Substitutions in a minibinder against Acinetobacter Immunity protein 22

A loop phenylalanine was the most distinctive residue of this site on Immunity protein 22 from Acinetobacter. Together with a nearby tyrosine, it formed an aromatic patch on a surface rich in acidic side chains.

Target sequence: MQKDNYVSIWVGVLDSSNSLDNYTFNNYSLDGECEGSTFSNKFEIDFVDDDLIEKSFFSLSSDLGVVLDGFSYCEKIIKEINLKLDFPINSIILVYNYLYNLERKTSEDITFFCAVPYK

Starting design: MSSERSELLKRQDKLREEIRDYYEEKLDEFEKMVEEGKLDEALEFLFNLLQELLEKIKTDPEMKSKYKQKFYKNLAIYNKYLRIKNQ

Folding the sequences together gives this model.
């Protein structure tokens, strides 16, 4: 749901930076309406503004403190989450001003991790 | 992770914000022209913006993905209003 001051975070292992870009790319209809991305459709997110999504593809890591360093609002986000994962990831997706509370937690190689305040 | 990666991410965040602000302003200008009944001028304006975006996609590999997303959004808007004009 749209929720000011919350960020929702997904993590996973993808093949490449291009795979992450293609997964999150918004498509548009002939009528100019946003049809969403593979990401937003799989997680049943009605609309993800391309200006409110951040994503990164990186070398495999289990340390979210390292992964999140340099993202917008990372200092506040880091304080709200468990930074050590039991599994490695190479991809992260952040959706700002959104609180994901649906039951689908995993789709293919991407898993919903958490929703936390960031402001 | 190194401070080099952190500085790169911070610079990229600033660039993304600048791109967002620029194209939001351009769409506001477009919408104002449409509201004033200047559809031909609005379409020419947006066509020129699409050409600018194509050049950015070609010449800025760092922000290519962001410019590409803006291009397809603005192209969809352009095609919508072109269709309205032509019925």
């Amino acid at each position: 749901m749209q929720k000011d001051n919350y960020v929702s975070i997904w993590v996973g292992v993808l093949d490449s930076s291009n795979s992450l870009d293609n997964y999150t790319f918004n498509n548009y209809s002939l009528d100019g309406e946003c049809e969403g991305s593979t990401f937003s459709n799989k997680f049943e997110i009605d609309f993800v503004d391309d200006d409110l999504i951040e994503k990164s593809f990186f070398s495999l890591s289990s340390d979210l403190g390292v992964v999140l360093d340099g993202f917008s609002y990372c200092e506040k986000i880091i304080k709200e989450i468990n930074l050590k994962l039991d599994f490695p990831i190479n991809s992260i997706i952040l959706v700002y001003n959104y609180l994901y509370n649906l039951e689908r937690k995993t789709s293919e190689d991407i898993t919903f991790f958490c929703a936390v305040p960031y402001k | 992770m190194s401070s080099e990666r952190s500085e790169l991410l911070k610079r990229q965040d600033k660039l993304r914000e600048e791109i967002r602000d620029y194209y939001e302003e351009k769409l506001d200008e477009f919408e104002k022209m449409v509201e004033e009944g200047k559809l031909d001028e609005a379409l020419e304006f947006l066509f020129n913006l699409l050409q600018e975006l194509l050049e950015k996609i070609k010449t800025d590999p760092e922000m290519k993905s962001k410019y590409k997303q803006k291009f397809y959004k603005n192209l969809a808007i352009y095609n919508k209003y072109l269709r309205i004009k032509n019925q």

The 87-residue minibinder met the target through helices 1 and 3. All structures and outcomes here were computed by a structure predictor, and none was tested experimentally. Each variant was compared with the template, meaning the best design up to that point.

1. S6A, in helix 1, ranked better and became the template. The serine had hydrogen-bonded to target D69, and alanine rested against the same loop residue. The hydroxyl was apparently dispensable, and alanine may have helped by favoring the helix while staying small.

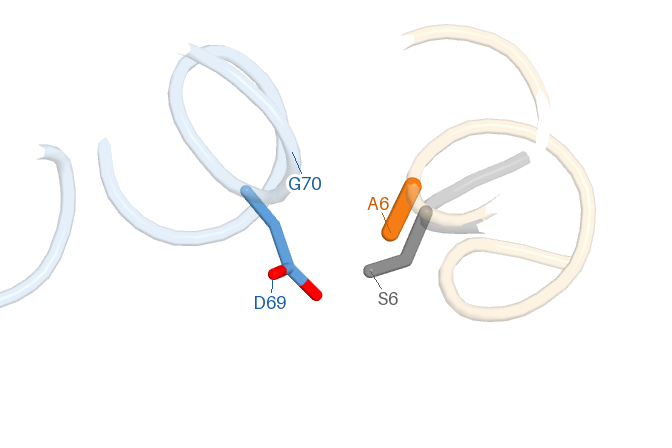
S6A beside target D69 and G70, with the old side chain in gray, the new one in orange and target residues in blue. These views use one predicted model apiece and draw its polar contacts as dashes; only those that persist from model to model count as bonds in the text.

2. K68R, in helix 3, left the ranking essentially unchanged and was not kept. Arginine preserved the lysine's packing against target F25 and added a salt bridge to target D21. Elsewhere, binder S65 gained a hydrogen bond to target K55, while binder R5 traded its contacts with target S56, F58 and V66 for a salt bridge to D69. The gains and losses may have cancelled.

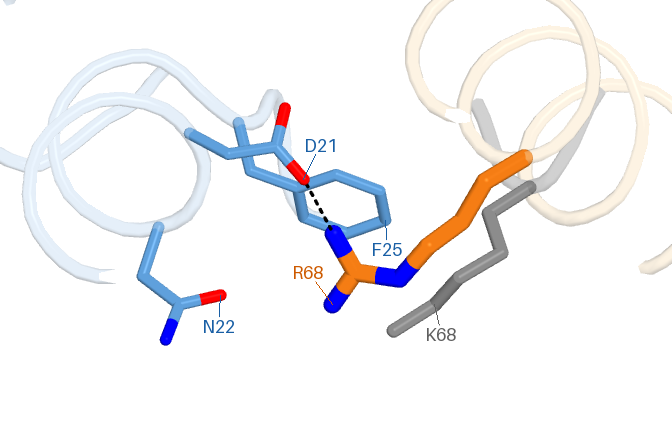
K68R with target D21, N22 and F25.

3. With R20K, in helix 1, the modelled interface deteriorated. Both side chains lay against target D51, so the local contact did not explain the result. Binder R5 lost its hold on target S56, F58 and V66, this time with nothing gained in return, which may have contributed.

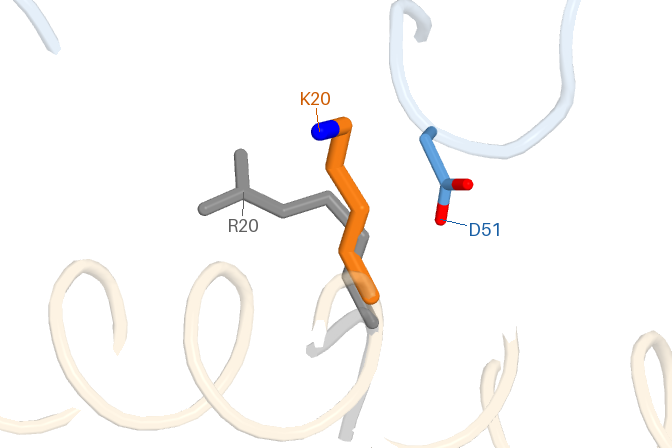
R20K next to target D51.

4. A6W ranked worse than the template. Alanine had sat against target D69, whereas the tryptophan variant could not be placed reliably. An indole was probably too bulky so close to this loop.

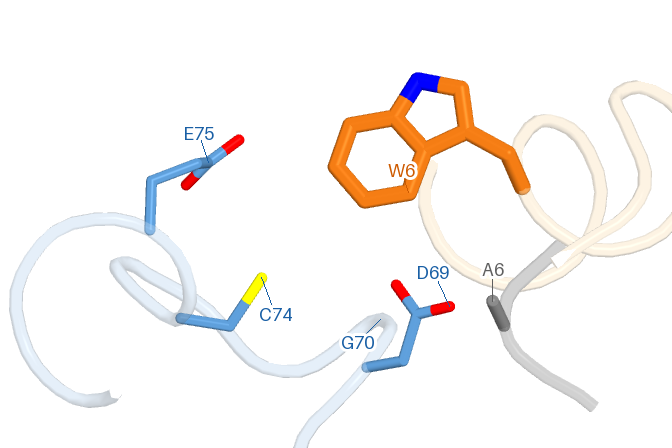
A6W laid onto the template's pose, with target D69, G70, C74 and E75.

5. R5I, in helix 1, ranked worse. Arginine had hydrogen-bonded to target S56 and the backbone of V66 and V67, while packing against F58 and V67. No dependable binding arrangement emerged with isoleucine, plausibly because it lacked both the reach and the side-chain hydrogen-bond donors.

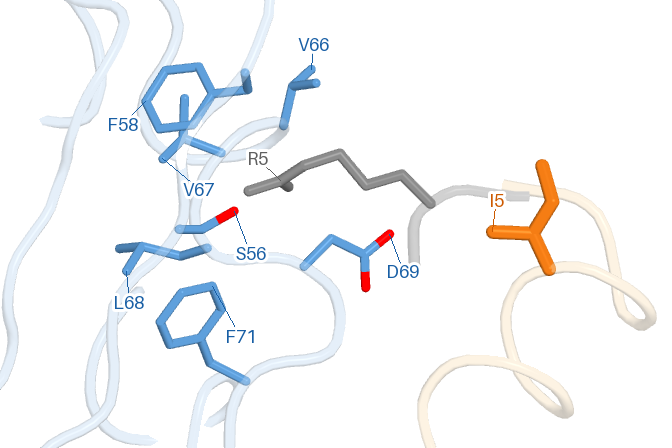
R5I overlaid on the template's pose, among target S56, F58, V66, V67, D69 and F71.

6. Q69H, in helix 3, caused the modelled interface to deteriorate. Glutamine had fitted against target F25, N26 and D50 and hydrogen-bonded to the N26 backbone. Histidine kept the F25 and D50 packing but gave up N26, bonding to target D50 and K55 instead.

The binder also shifted. Its M1 and L9 picked up target E75 and C74 respectively, and its R5 left S56, F58 and V66 for a salt bridge to D69. These new contacts seemingly did not make up for the original fit.

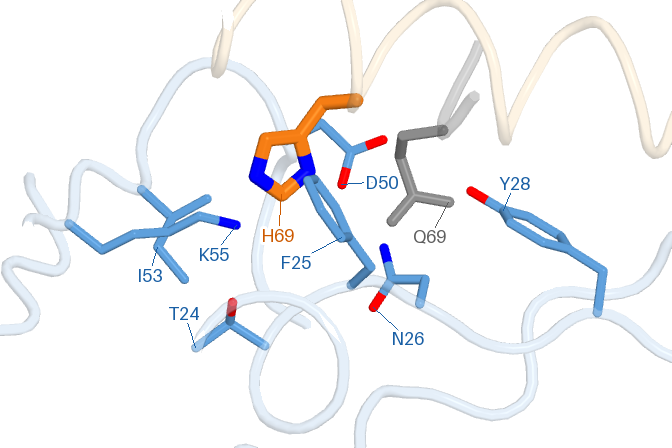
Q69H with target F25, N26, Y28, D50 and K55.

7. K68I ranked far worse. Lysine had lain against target F25, and with isoleucine the binder's placement became uncertain. Since arginine was tolerated, this position seemed to suit a long, flexible, positive side chain, even beside an aromatic ring.

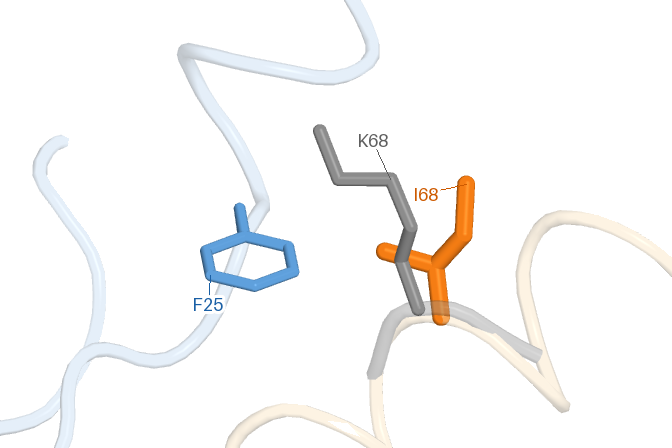
K68I beside target F25.

8. The R5F variant ranked worse. Phenylalanine merely leaned on target D69, in place of arginine's network with S56, F58, V66 and V67. Binder A6, L9 and K10 lost their respective packing against target D69, F71 and G70, although binder S65 gained a hydrogen bond to target D21. Together with R5I, this suggested that arginine's polar tip helped to seat helix 1.

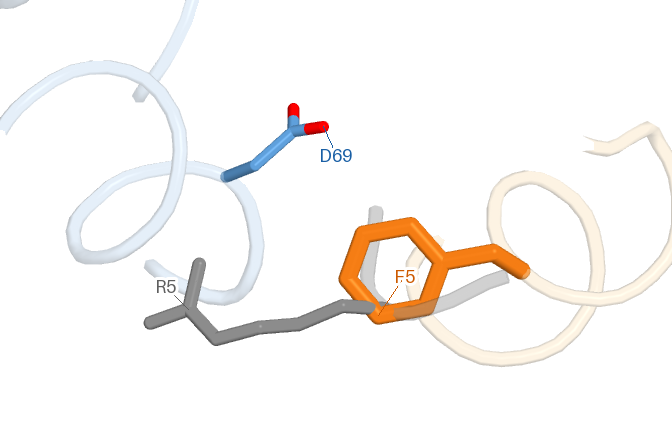
R5F near target D69, with the earlier binder laid onto the new pose.

9. With R20Y, the modelled interface deteriorated sharply. Arginine had rested against target D51, but the tyrosine variant yielded no trustworthy pose. A rigid, neutral ring was probably a poor replacement for a flexible cation next to that aspartate.

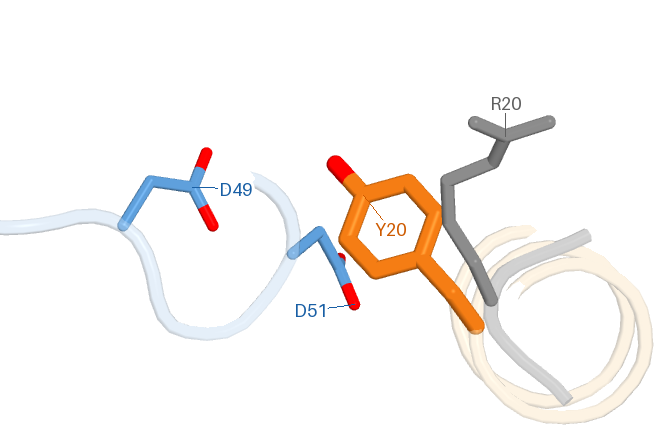
R20Y superimposed on the template's pose, with target D49 and D51.

10. A6L ranked worse. Leucine lost alanine's contact with target D69 and found no consistent partner. Binder R5 again exchanged target S56, F58 and V66 for a salt bridge to D69, and binder K66 gained a hydrogen bond to the backbone of target I53. As with tryptophan, size was the likely problem.

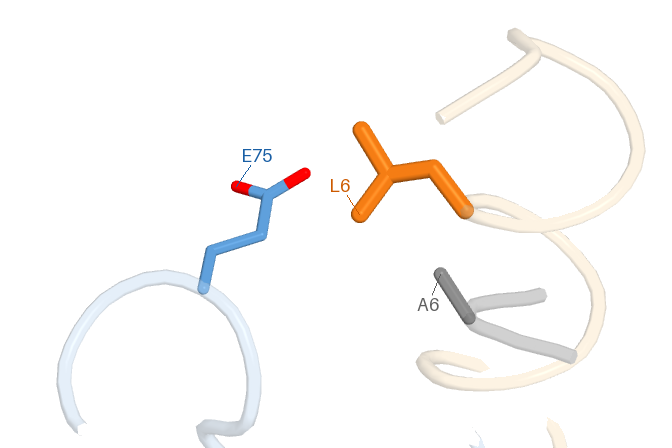
A6L and target E75, with the earlier binder laid onto the new pose.

11. D13A, in helix 1, improved the modelled interface greatly and joined S6A in the template. Aspartate had hydrogen-bonded to target S72, but it also held a negative charge close to target E54. Alanine only grazed those residues. Meanwhile, binder K10 gained a backbone-to-backbone hydrogen bond with target G70, and binder R16 added packing against its salt-bridge partner, E54. Relieving the repulsion probably let the helix settle, which outweighed the lost hydrogen bond.

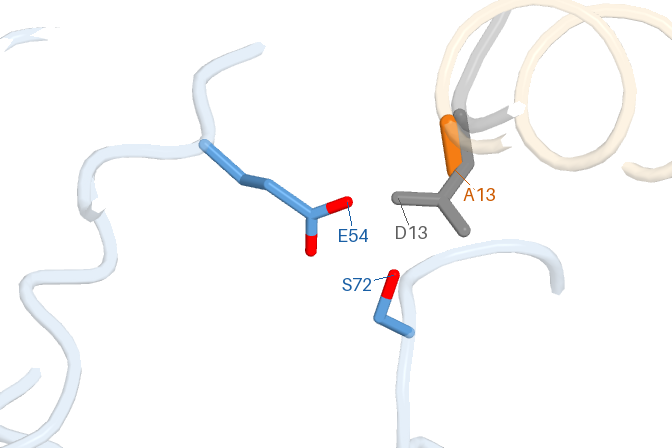
D13A with target E54 and S72.

12. K73V, in helix 3, ranked far worse than the new template. Both lysine and valine packed against target Y28, so the contacts did not account for the drop. Lost positive charge near an acidic surface, or valine's weak helix preference, might have been responsible.

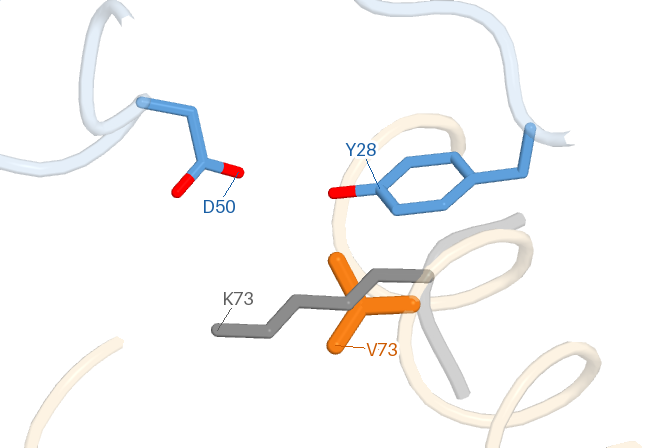
K73V with target Y28 and D50.

13. L46Q made no appreciable difference to the ranking, and leucine stayed. Neither side chain at this helix 2 position made lasting contact with the target, which was consistent with the neutral result.

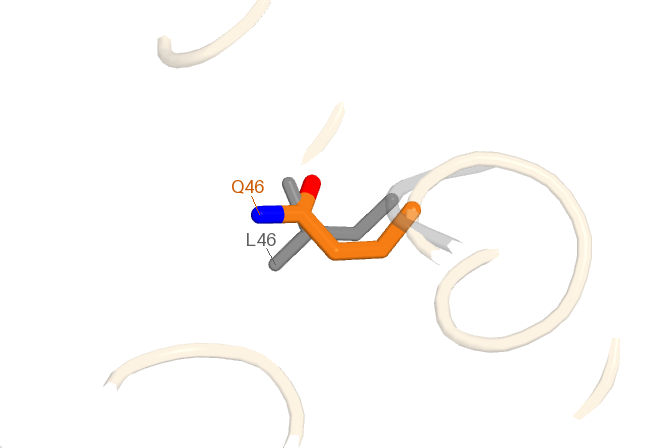
L46Q, with no target residue close enough to be drawn.

14. After L9F, in helix 1, the modelled interface deteriorated. Phenylalanine packed against target G70 and F71 as leucine had, but the backbone hydrogen bond between binder K10 and target G70 disappeared. The larger ring may have held the helix away from the loop.

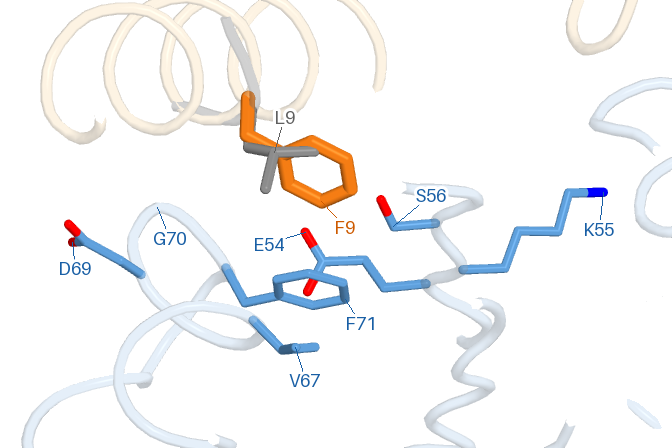
L9F among target E54, S56, V67, G70 and F71.

15. R20K, now made on the S6A+D13A template, ranked about level with it and was not adopted. Lysine again took over arginine's contact with target D51, but unlike in variant 3, binder R5 kept its partners. A better-seated helix 1 may have absorbed the change, suggesting that the cost of a substitution depended on its background.

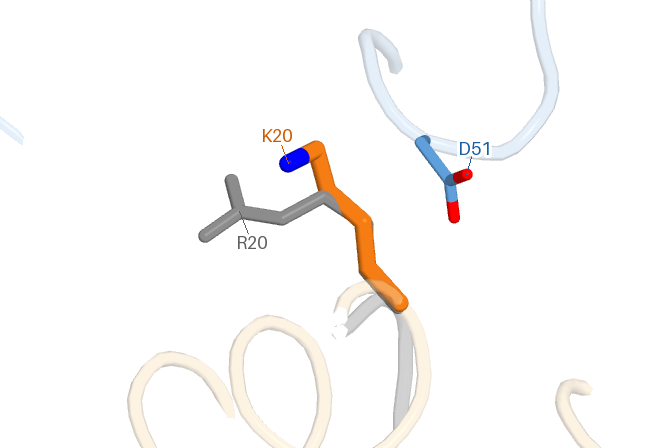
R20K beside target D51.

16. K66E, in helix 3, ranked far worse. Lysine had formed salt bridges with target D50 and D51 and a hydrogen bond to the D50 backbone. With glutamate, the prediction settled on no reliable complex, most likely because attraction to this acidic pair had turned into repulsion.

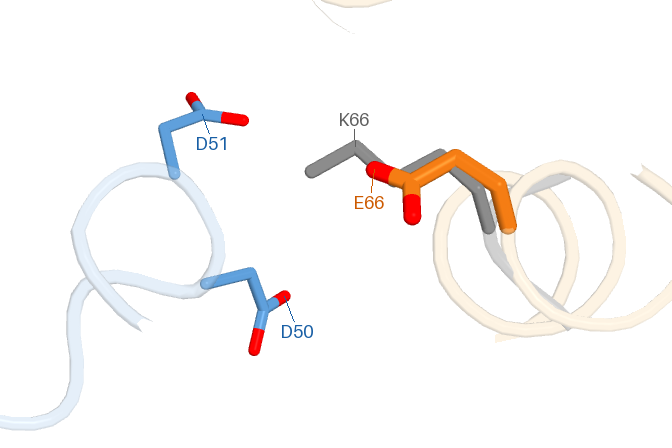
K66E with target D50 and D51.

17. Q51L, in helix 2, ranked much the same as the template and was not carried forward. Neither glutamine nor leucine engaged the target consistently, so the added hydrophobicity presumably had nothing to offer the interface.

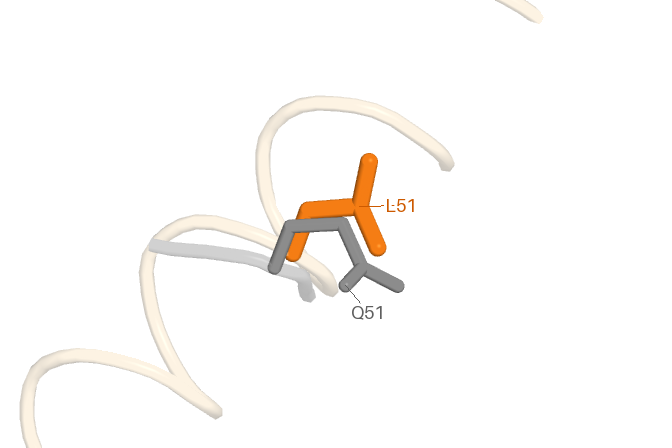
Q51L, with no target residue near enough to be shown.

The best design overall was S6A+D13A, which ranked far better than the start and had a confidently predicted interface.

Final design: MSSERAELLKRQAKLREEIRDYYEEKLDEFEKMVEEGKLDEALEFLFNLLQELLEKIKTDPEMKSKYKQKFYKNLAIYNKYLRIKNQ

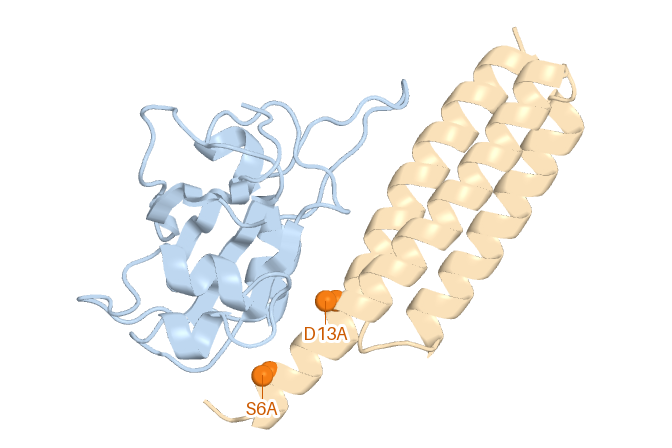
The whole final complex, with the target in pale blue, the binder in pale orange and the side chains changed by S6A+D13A as orange spheres.

Along binder helix 1, the predictions favored arginine at position 5, reaching target S56, F58 and the V66 and V67 backbone. They preferred alanine at 6 against target D69, and leucine at 9 against target G70 and F71. Near target E54, they favored a small, neutral residue at 13, alongside the salt bridge from binder R16. Position 20 suited a flexible positive side chain next to target D51, with arginine the safer choice.

On helix 3, the predictions favored lysine at 66 facing target D50 and D51, lysine or arginine at 68 against F25, glutamine at 69 for the N26 backbone, and lysine at 73 along Y28. Binder K70 also bridged to the acidic pair and binder Y72 lay against F25, though these, like R16, were never varied.

The things to avoid, by these predictions, were negative charge at binder positions 13 and 66, extra bulk at 6 and 9, histidine at 69, and hydrophobic or aromatic replacements for the long basic side chains at 5, 20, 68 and 73.